Side-chain replacements in a nanobody designed against a PncC family amidohydrolase

Target, a PncC family amidohydrolase: MEWLKEISRYLIDRRLKLASAESCTAGLIVSELASIPGSGQALDCGLVVYSPEAKNRYLAVSYETIERYGLTCEATSREMALGALDNNDADVAIANTGIAGPDSHEGIPVGTVCFAWAFRHEGKKYLYSETRRFSGDRNEVRLAAAHHALARLVPLHRGVLEGKAPPL

Starting nanobody, numbered sequentially along the chain: EVQLVESGGGLVQAGGSLRLSCVASGISSLTDYLAWYRQPPGNERDWVATISGSSTYYADSVKGRFTVSRDNAKNTLYLQMNSLEPEDTATYYCWDYIRQIWGQGTLVTVSS

The predicted pose of the binder on its target:
Amino acid sequence: MEWLKEISRYLIDRRLKLASAESCTAGLIVSELASIPGSGQALDCGLVVYSPEAKNRYLAVSYETIERYGLTCEATSREMALGALDNNDADVAIANTGIAGPDSHEGIPVGTVCFAWAFRHEGKKYLYSETRRFSGDRNEVRLAAAHHALARLVPLHRGVLEGKAPPL
Amino acid sequence: EVQLVESGGGLVQAGGSLRLSCVASGISSLTDYLAWYRQPPGNERDWVATISGSSTYYADSVKGRFTVSRDNAKNTLYLQMNSLEPEDTATYYCWDYIRQIWGQGTLVTVSS
Repeated sequence: MEWLKEISRYLIDRRLKLASAESCTAGLIVSELASIPGSGQALDCGLVVYSPEAKNRYLAVSYETIERYGLTCEATSREMALGALDNNDADVAIANTGIAGPDSHEGIPVGTVCFAWAFRHEGKKYLYSETRRFSGDRNEVRLAAAHHALARLVPLHRGVLEGKAPPL
Repeated sequence: EVQLVESGGGLVQAGGSLRLSCVASGISSLTDYLAWYRQPPGNERDWVATISGSSTYYADSVKGRFTVSRDNAKNTLYLQMNSLEPEDTATYYCWDYIRQIWGQGTLVTVSS
């Protein structure tokens, strides 16, 4: 996969370390990037956190955020990404929560995945979040979500370097 | 829904001190990821300070003079501002990174 090689090269060339905080993708973000030889230089860790308790324990996601906004929302994804960035040796963190199917939850359509990307640059933090809906069965949704999370990484990081977003 | 409410602004002479507060409305708690911004008259909002878990970060223009802190028992974010200069005159806003909401602001005026 040529586009994964480009992401791996981008991170290695800039000495950036990636951490992930994954729910429905269940480690696919790190697994897909790790398929590229040498990508281990750019990987810190992948955290797979399903339960609210695991999100709180490992990522400091607050129970109030989950109670007020739910598990599948950008607020929860944002807190997951910031937790992954802060609690690990990482310059880039990718997080997601979502409804891969076959059943919907909380009135949210199947295929809905909330993402967040957190970056550390020159001592400041930058945060993006996004919600997408993917077609297909459970595993097609999970893989598409993992690929989307990775594909957004380089453009968003370039935006940080170009001063297009204030520190968060 | 949740609103952030700043207080503690006012008129102060150069060299003076002021402490700003920010609370969440209702029964909500402040999140662990908060910042202060300021908007000088006729200018854009500028980042001032961030508190992120136990870590704090400051803009160069305020480093050593301003301190961001949080009192968990009172669920309150603070900005202690010392050695104030006329250039610190601005409306000060708190920002919640998780909820992505701004407070309504509190005006600080520093006179010479």

All structures and binding changes were computed by structure prediction, and none was measured.

The first step, T31→S in CDR1, reduced predicted binding. T31 had no stable contact with the target, and the variant could not be placed reliably, so the contacts did not explain the cost of losing a methyl group. The starting design remained the baseline.

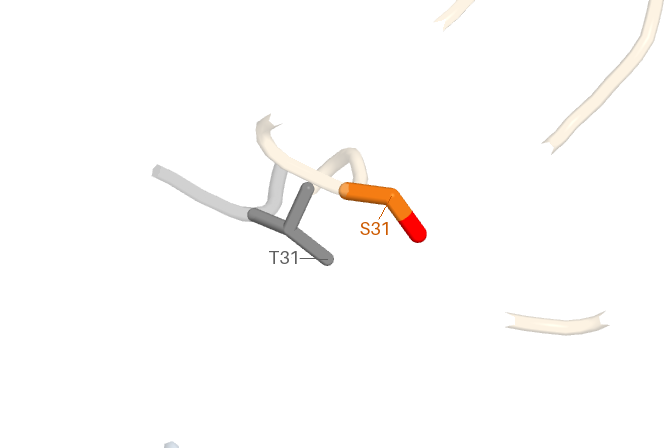
T31→S, with the old side chain gray and the new one orange; target residues, blue in other close-ups, are too distant to be drawn. Only one of the repeated predictions is pictured each time, with dashes for its possible hydrogen bonds; only those that persist from model to model count as bonds in the text.

Predicted binding was also reduced by Y97→R in CDR3. The tyrosine had rested against target L168, and the variant had no dependable binding mode. A charged, flexible arginine was probably a poorer partner for leucine than an aromatic ring.

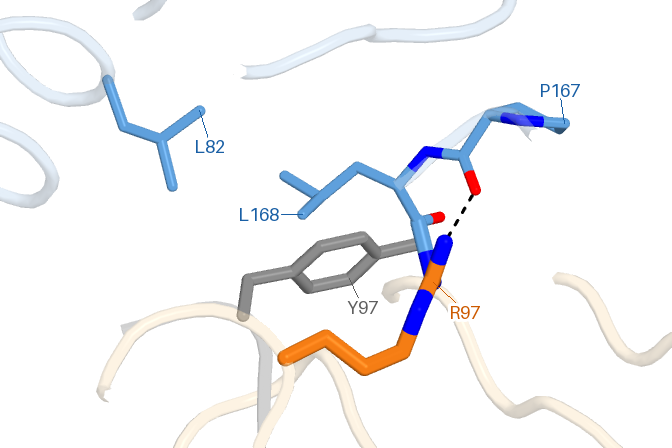
Y97→R, with target L82, P167 and L168.

Combining S52→G and Y57→F in CDR2 reduced predicted binding. S52 had formed a hydrogen bond with target K125, whereas Y57 only grazed target G123 and K125. Each replacement removed a hydroxyl, but the resulting complex was uncertain and their effects could not be separated.

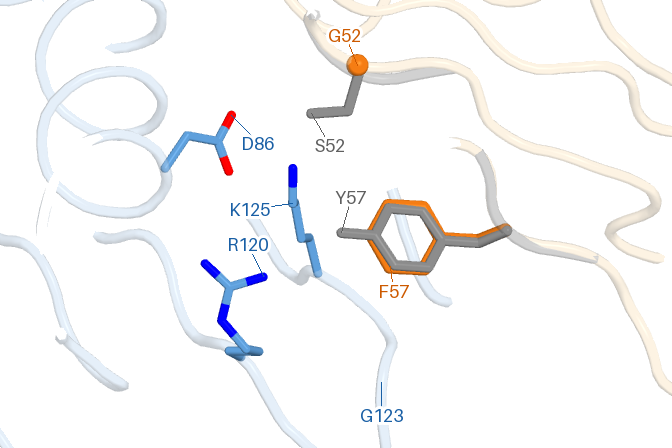
S52→G and Y57→F laid onto the earlier pose, with target D86, R120, G123 and K125.

The next step paired T31→S with R99→Y in CDR3, and predicted binding improved. R99 had formed a salt bridge with target E64 and contacted Y69, but lay near the target's positively charged R68. Y99 instead hydrogen-bonded to target T65 and packed against T65, Y69 and A75. S31 made no lasting contact and had been unfavorable alone, so the gain pointed to the tyrosine, which plausibly fitted this helical surface while relieving repulsion. Elsewhere, binder G26 and S28 gained backbone hydrogen bonds to target R68 and E64, respectively, and binder I27 met E64, while bonds from S28 to target R68 and from S52 to target K125 were lost. Both replacements entered the baseline.

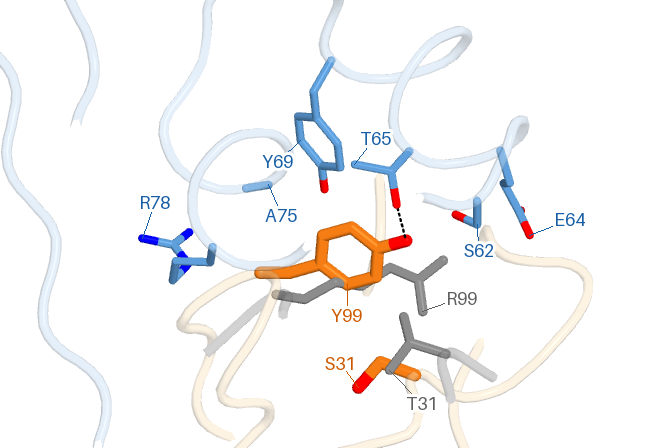
R99→Y and T31→S, with target S62, E64, T65, Y69, A75 and R78.

With Y99→N, predicted binding was greatly reduced, and no reliable complex emerged. Asparagine can form hydrogen bonds, but it was probably too short and polar to cover target T65, Y69 and A75 as the ring had.

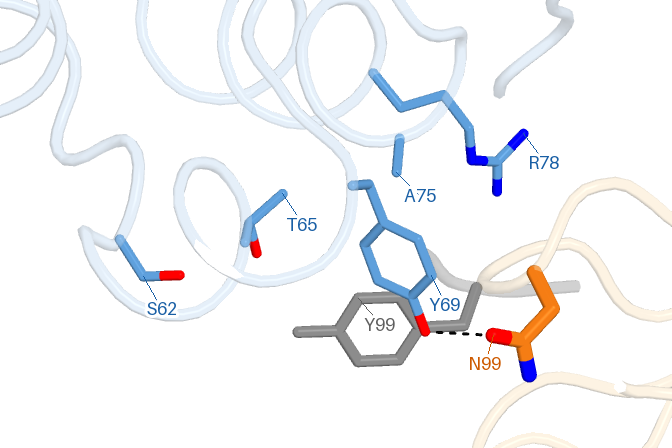
Y99→N, with target S62, T65, Y69, A75 and R78.

The CDR1 replacements G26→V and Y33→M together sharply reduced predicted binding. The G26 backbone had bonded to target R68, while Y33 lay against target L82 and L168 and hydrogen-bonded to D86. Valine restricts the backbone more than glycine, and methionine lacks a hydroxyl, so either could have been responsible; the variant's placement was uncertain.

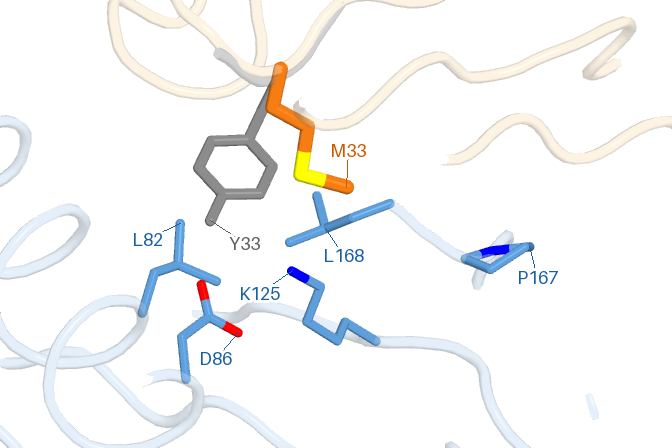
Y33→M laid onto the earlier pose, with target L82, D86, K125, P167 and L168.

Y57→W in CDR2 left predicted binding essentially unchanged. In this baseline, Y57 hydrogen-bonded to the backbone of target G123 and leaned on K124. Tryptophan lost the bond but packed against both residues, its larger ring perhaps compensating. The baseline kept tyrosine.

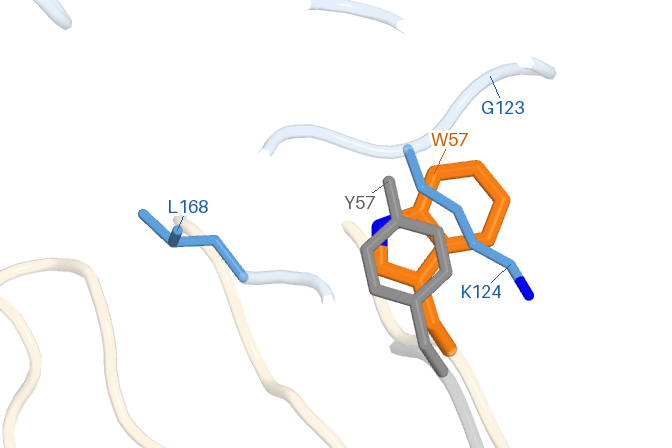
Y57→W, with target G123, K124 and L168.

Y99→M reduced predicted binding and gave no trustworthy model of the complex. The loss was smaller than with asparagine, suggesting that a long nonpolar chain could partly substitute for tyrosine against target T65, Y69 and A75, although it offered neither ring nor hydroxyl.

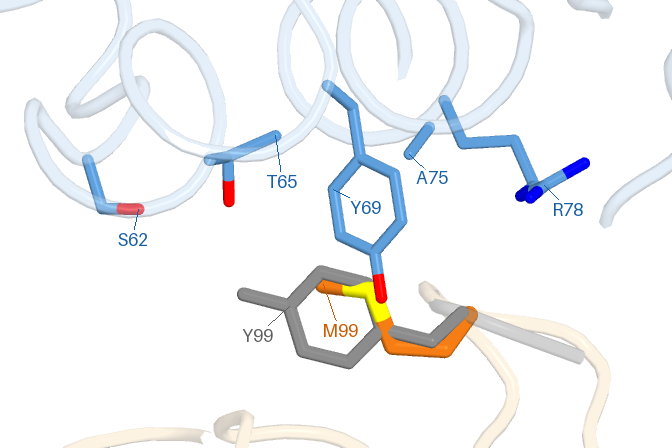
Y99→M, with target S62, T65, Y69, A75 and R78.

When I27→K in CDR1 was combined with S52→L in CDR2, predicted binding was strongly reduced. I27 had contacted target E64, and S52 had only brushed target K125 and L168. Leucine may have crowded a site suited to a small residue, but without a reliable structure or separate variants the cause remained open.

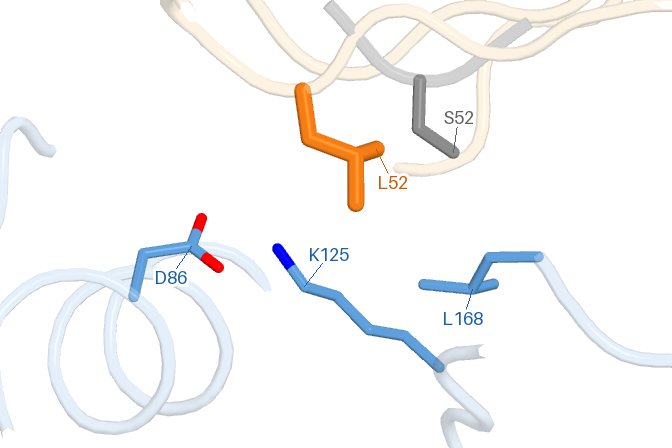
S52→L, with target D86, K125 and L168.

Y33→M together with S52→T likewise greatly reduced predicted binding, leaving the binding mode unresolved. Both variants carrying M33 had now fared badly, consistent with a need for the tyrosine's bond to target D86 and its packing against L82. A cost from branched threonine near target K125 could not be excluded.

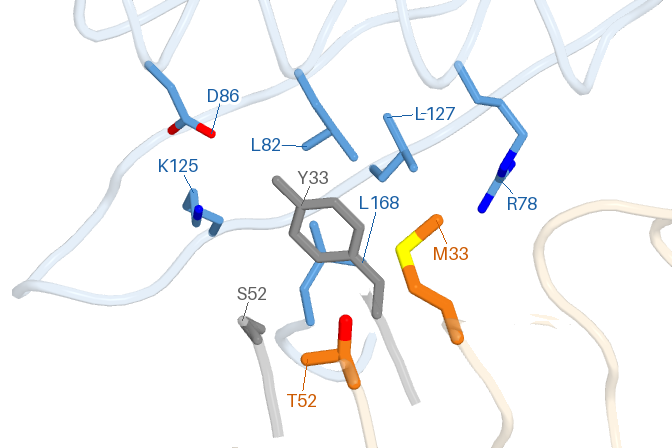
Y33→M and S52→T, with target R78, L82, D86, K125, L127 and L168.

Y57→R greatly improved predicted binding. Where tyrosine had bonded to the backbone of target G123, arginine bonded to that of the C-terminal L168 and lay along target K124 and P167. Its reach and hydrogen-bond donors apparently suited the end of the target chain well enough to outweigh the like charge of K124. Binder S52 also gained side-chain and backbone hydrogen bonds to target K125, although binder G26 and Y97 lost backbone bonds to target R68 and R78, respectively, and I27 left target E64. This variant became the baseline.

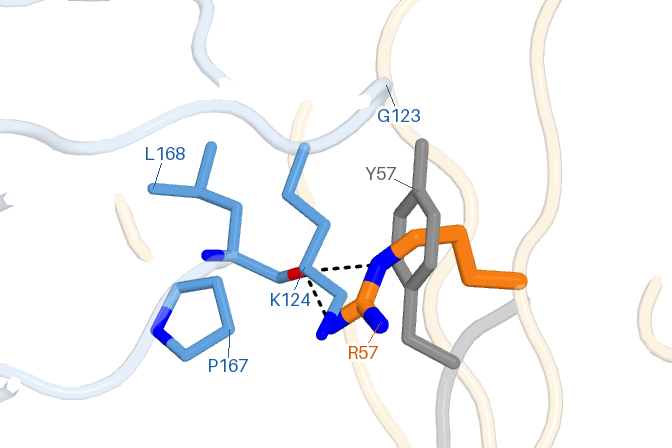
Y57→R, with target G123, K124, P167 and L168.

Predicted binding was sharply reduced by S55→N with R57→Y, both in CDR2. The restored tyrosine contacted target K124, P167 and L168 without the hydrogen bond to L168, and N55 lost serine's marginal contact with target K125. The bonds from binder S52 to K125 also disappeared. Given the preceding step, removing arginine was the likelier cause, although N55 was never examined alone.

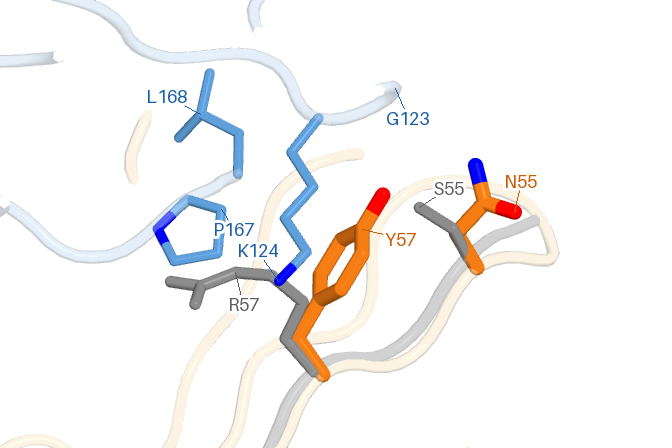
R57→Y and S55→N, with the old binder laid onto the new pose beside target G123, K124, P167 and L168.

After S29→K in CDR1, predicted binding improved. Serine's hydrogen bond to target E64 gave way to lysine packing against the same residue, and binder I27 regained its contact there. A positive side chain near glutamate may have helped, although no salt bridge was modelled. K29 was carried into the baseline.

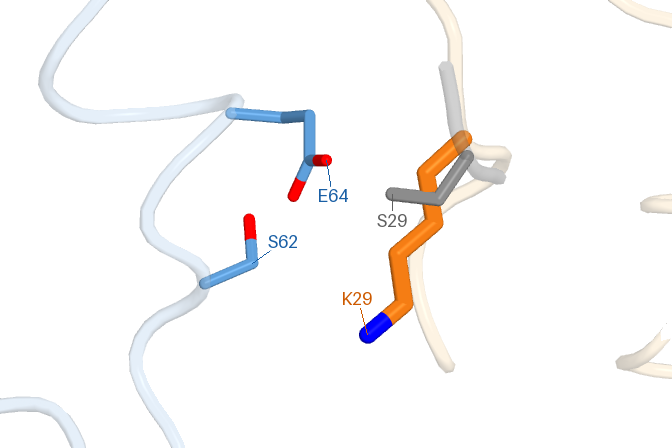
S29→K, with target S62 and E64.

T50→D in CDR2 strongly reduced predicted binding. Threonine had sat against target L168, whereas aspartate found no consistent partner and the nanobody shifted. Binder Y33 exchanged its bond to target D86 for one to the G83 backbone, and binder K29 lost contact with target E64. A carboxylate was probably poorly tolerated beside the nonpolar leucine.

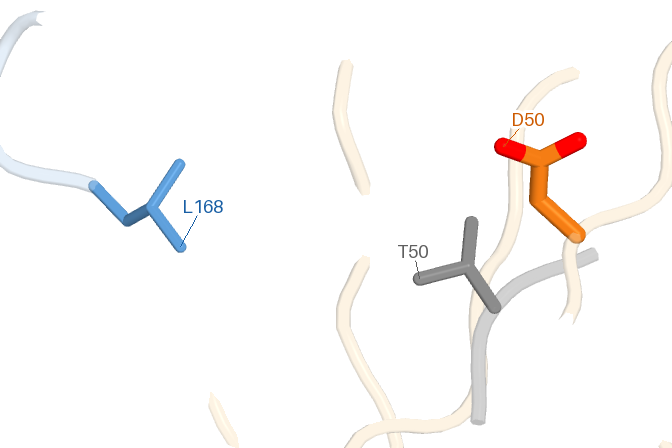
T50→D, with target L168.

Making S28→Y and Y33→R together in CDR1 greatly reduced predicted binding. The original residues had hydrogen-bonded to target E64 and D86, respectively, with Y33 also covering target L82. Arginine might in principle pair with aspartate, but no convincing complex formed, and neither replacement could be blamed individually.

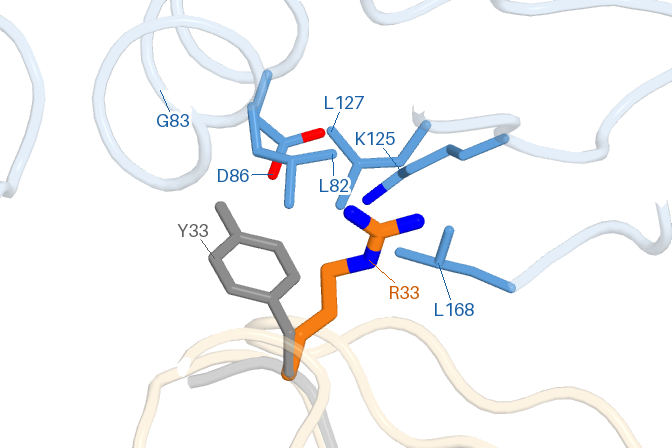
Y33→R laid onto the earlier pose, with target L82, G83, D86, K125, L127 and L168.

Predicted binding was about unchanged by I27→L in CDR1. Isoleucine had packed against target E64 and R68, while leucine only skimmed E64, suggesting that this packing contributed little. The baseline retained I27.

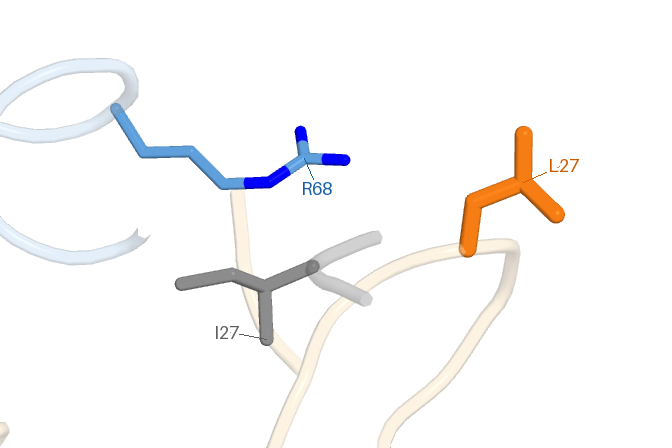
I27→L, with the old binder laid onto the new pose beside target R68.

I27→Y also left predicted binding effectively unchanged. Tyrosine made no persistent target contact, and neighboring S28 switched its hydrogen bond from target E64 to R68. Position 27 again appeared tolerant, and the replacement was not adopted.

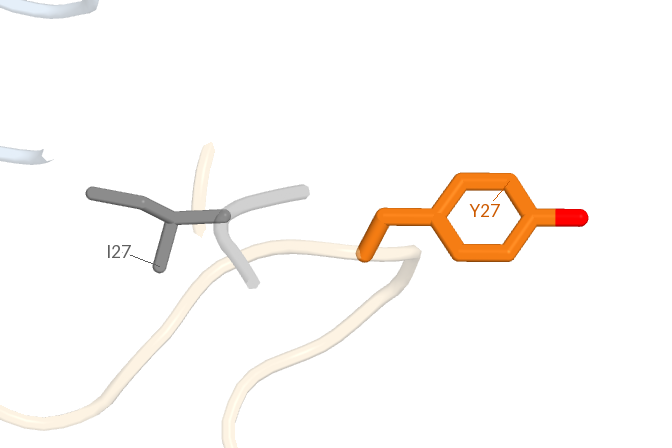
I27→Y, with the old binder laid onto the new pose and no target residue near enough to be drawn.

The best design carried S29→K, T31→S, Y57→R and R99→Y. Its interface was confidently modelled, and its predicted binding was greatly improved over the start.

Final nanobody: EVQLVESGGGLVQAGGSLRLSCVASGISKLSDYLAWYRQPPGNERDWVATISGSSTRYADSVKGRFTVSRDNAKNTLYLQMNSLEPEDTATYYCWDYIYQIWGQGTLVTVSS

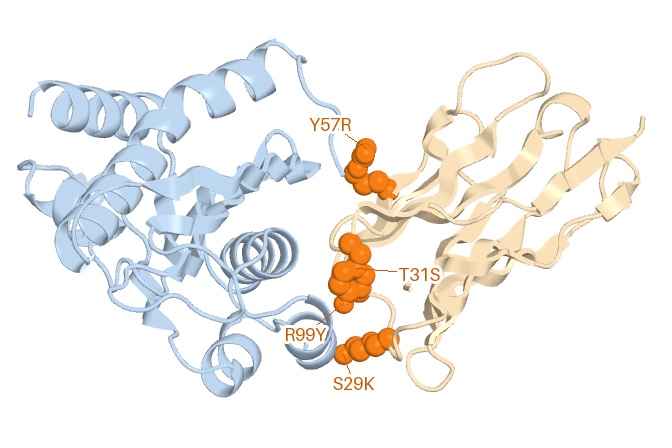
The final complex, with the target pale blue, the binder pale orange and side chains that differ from the start as orange spheres.

Overall, the predictions favored tyrosine at binder position 99, packing and hydrogen-bonding around target T65 and Y69; arginine at 57, reaching the backbone of target L168; and lysine at 29, beside target E64. They also favored keeping binder Y97 and T50 against L168. Binder Y33, at target L82 and D86, and S52, bonded to target K125, appeared worth preserving, although each was changed only alongside another residue. Binder I98 contacted target A75, R78 and E79, and binder Q100 and V2 met target R78 and R68, respectively, but these positions were never varied. Position 27 accepted leucine or tyrosine, and S31 showed no benefit of its own. The predictions disfavored aspartate at 50 and arginine at 97, both charges placed beside the target's terminal leucine, as well as trading the ring at 99 for a short polar or flexible side chain.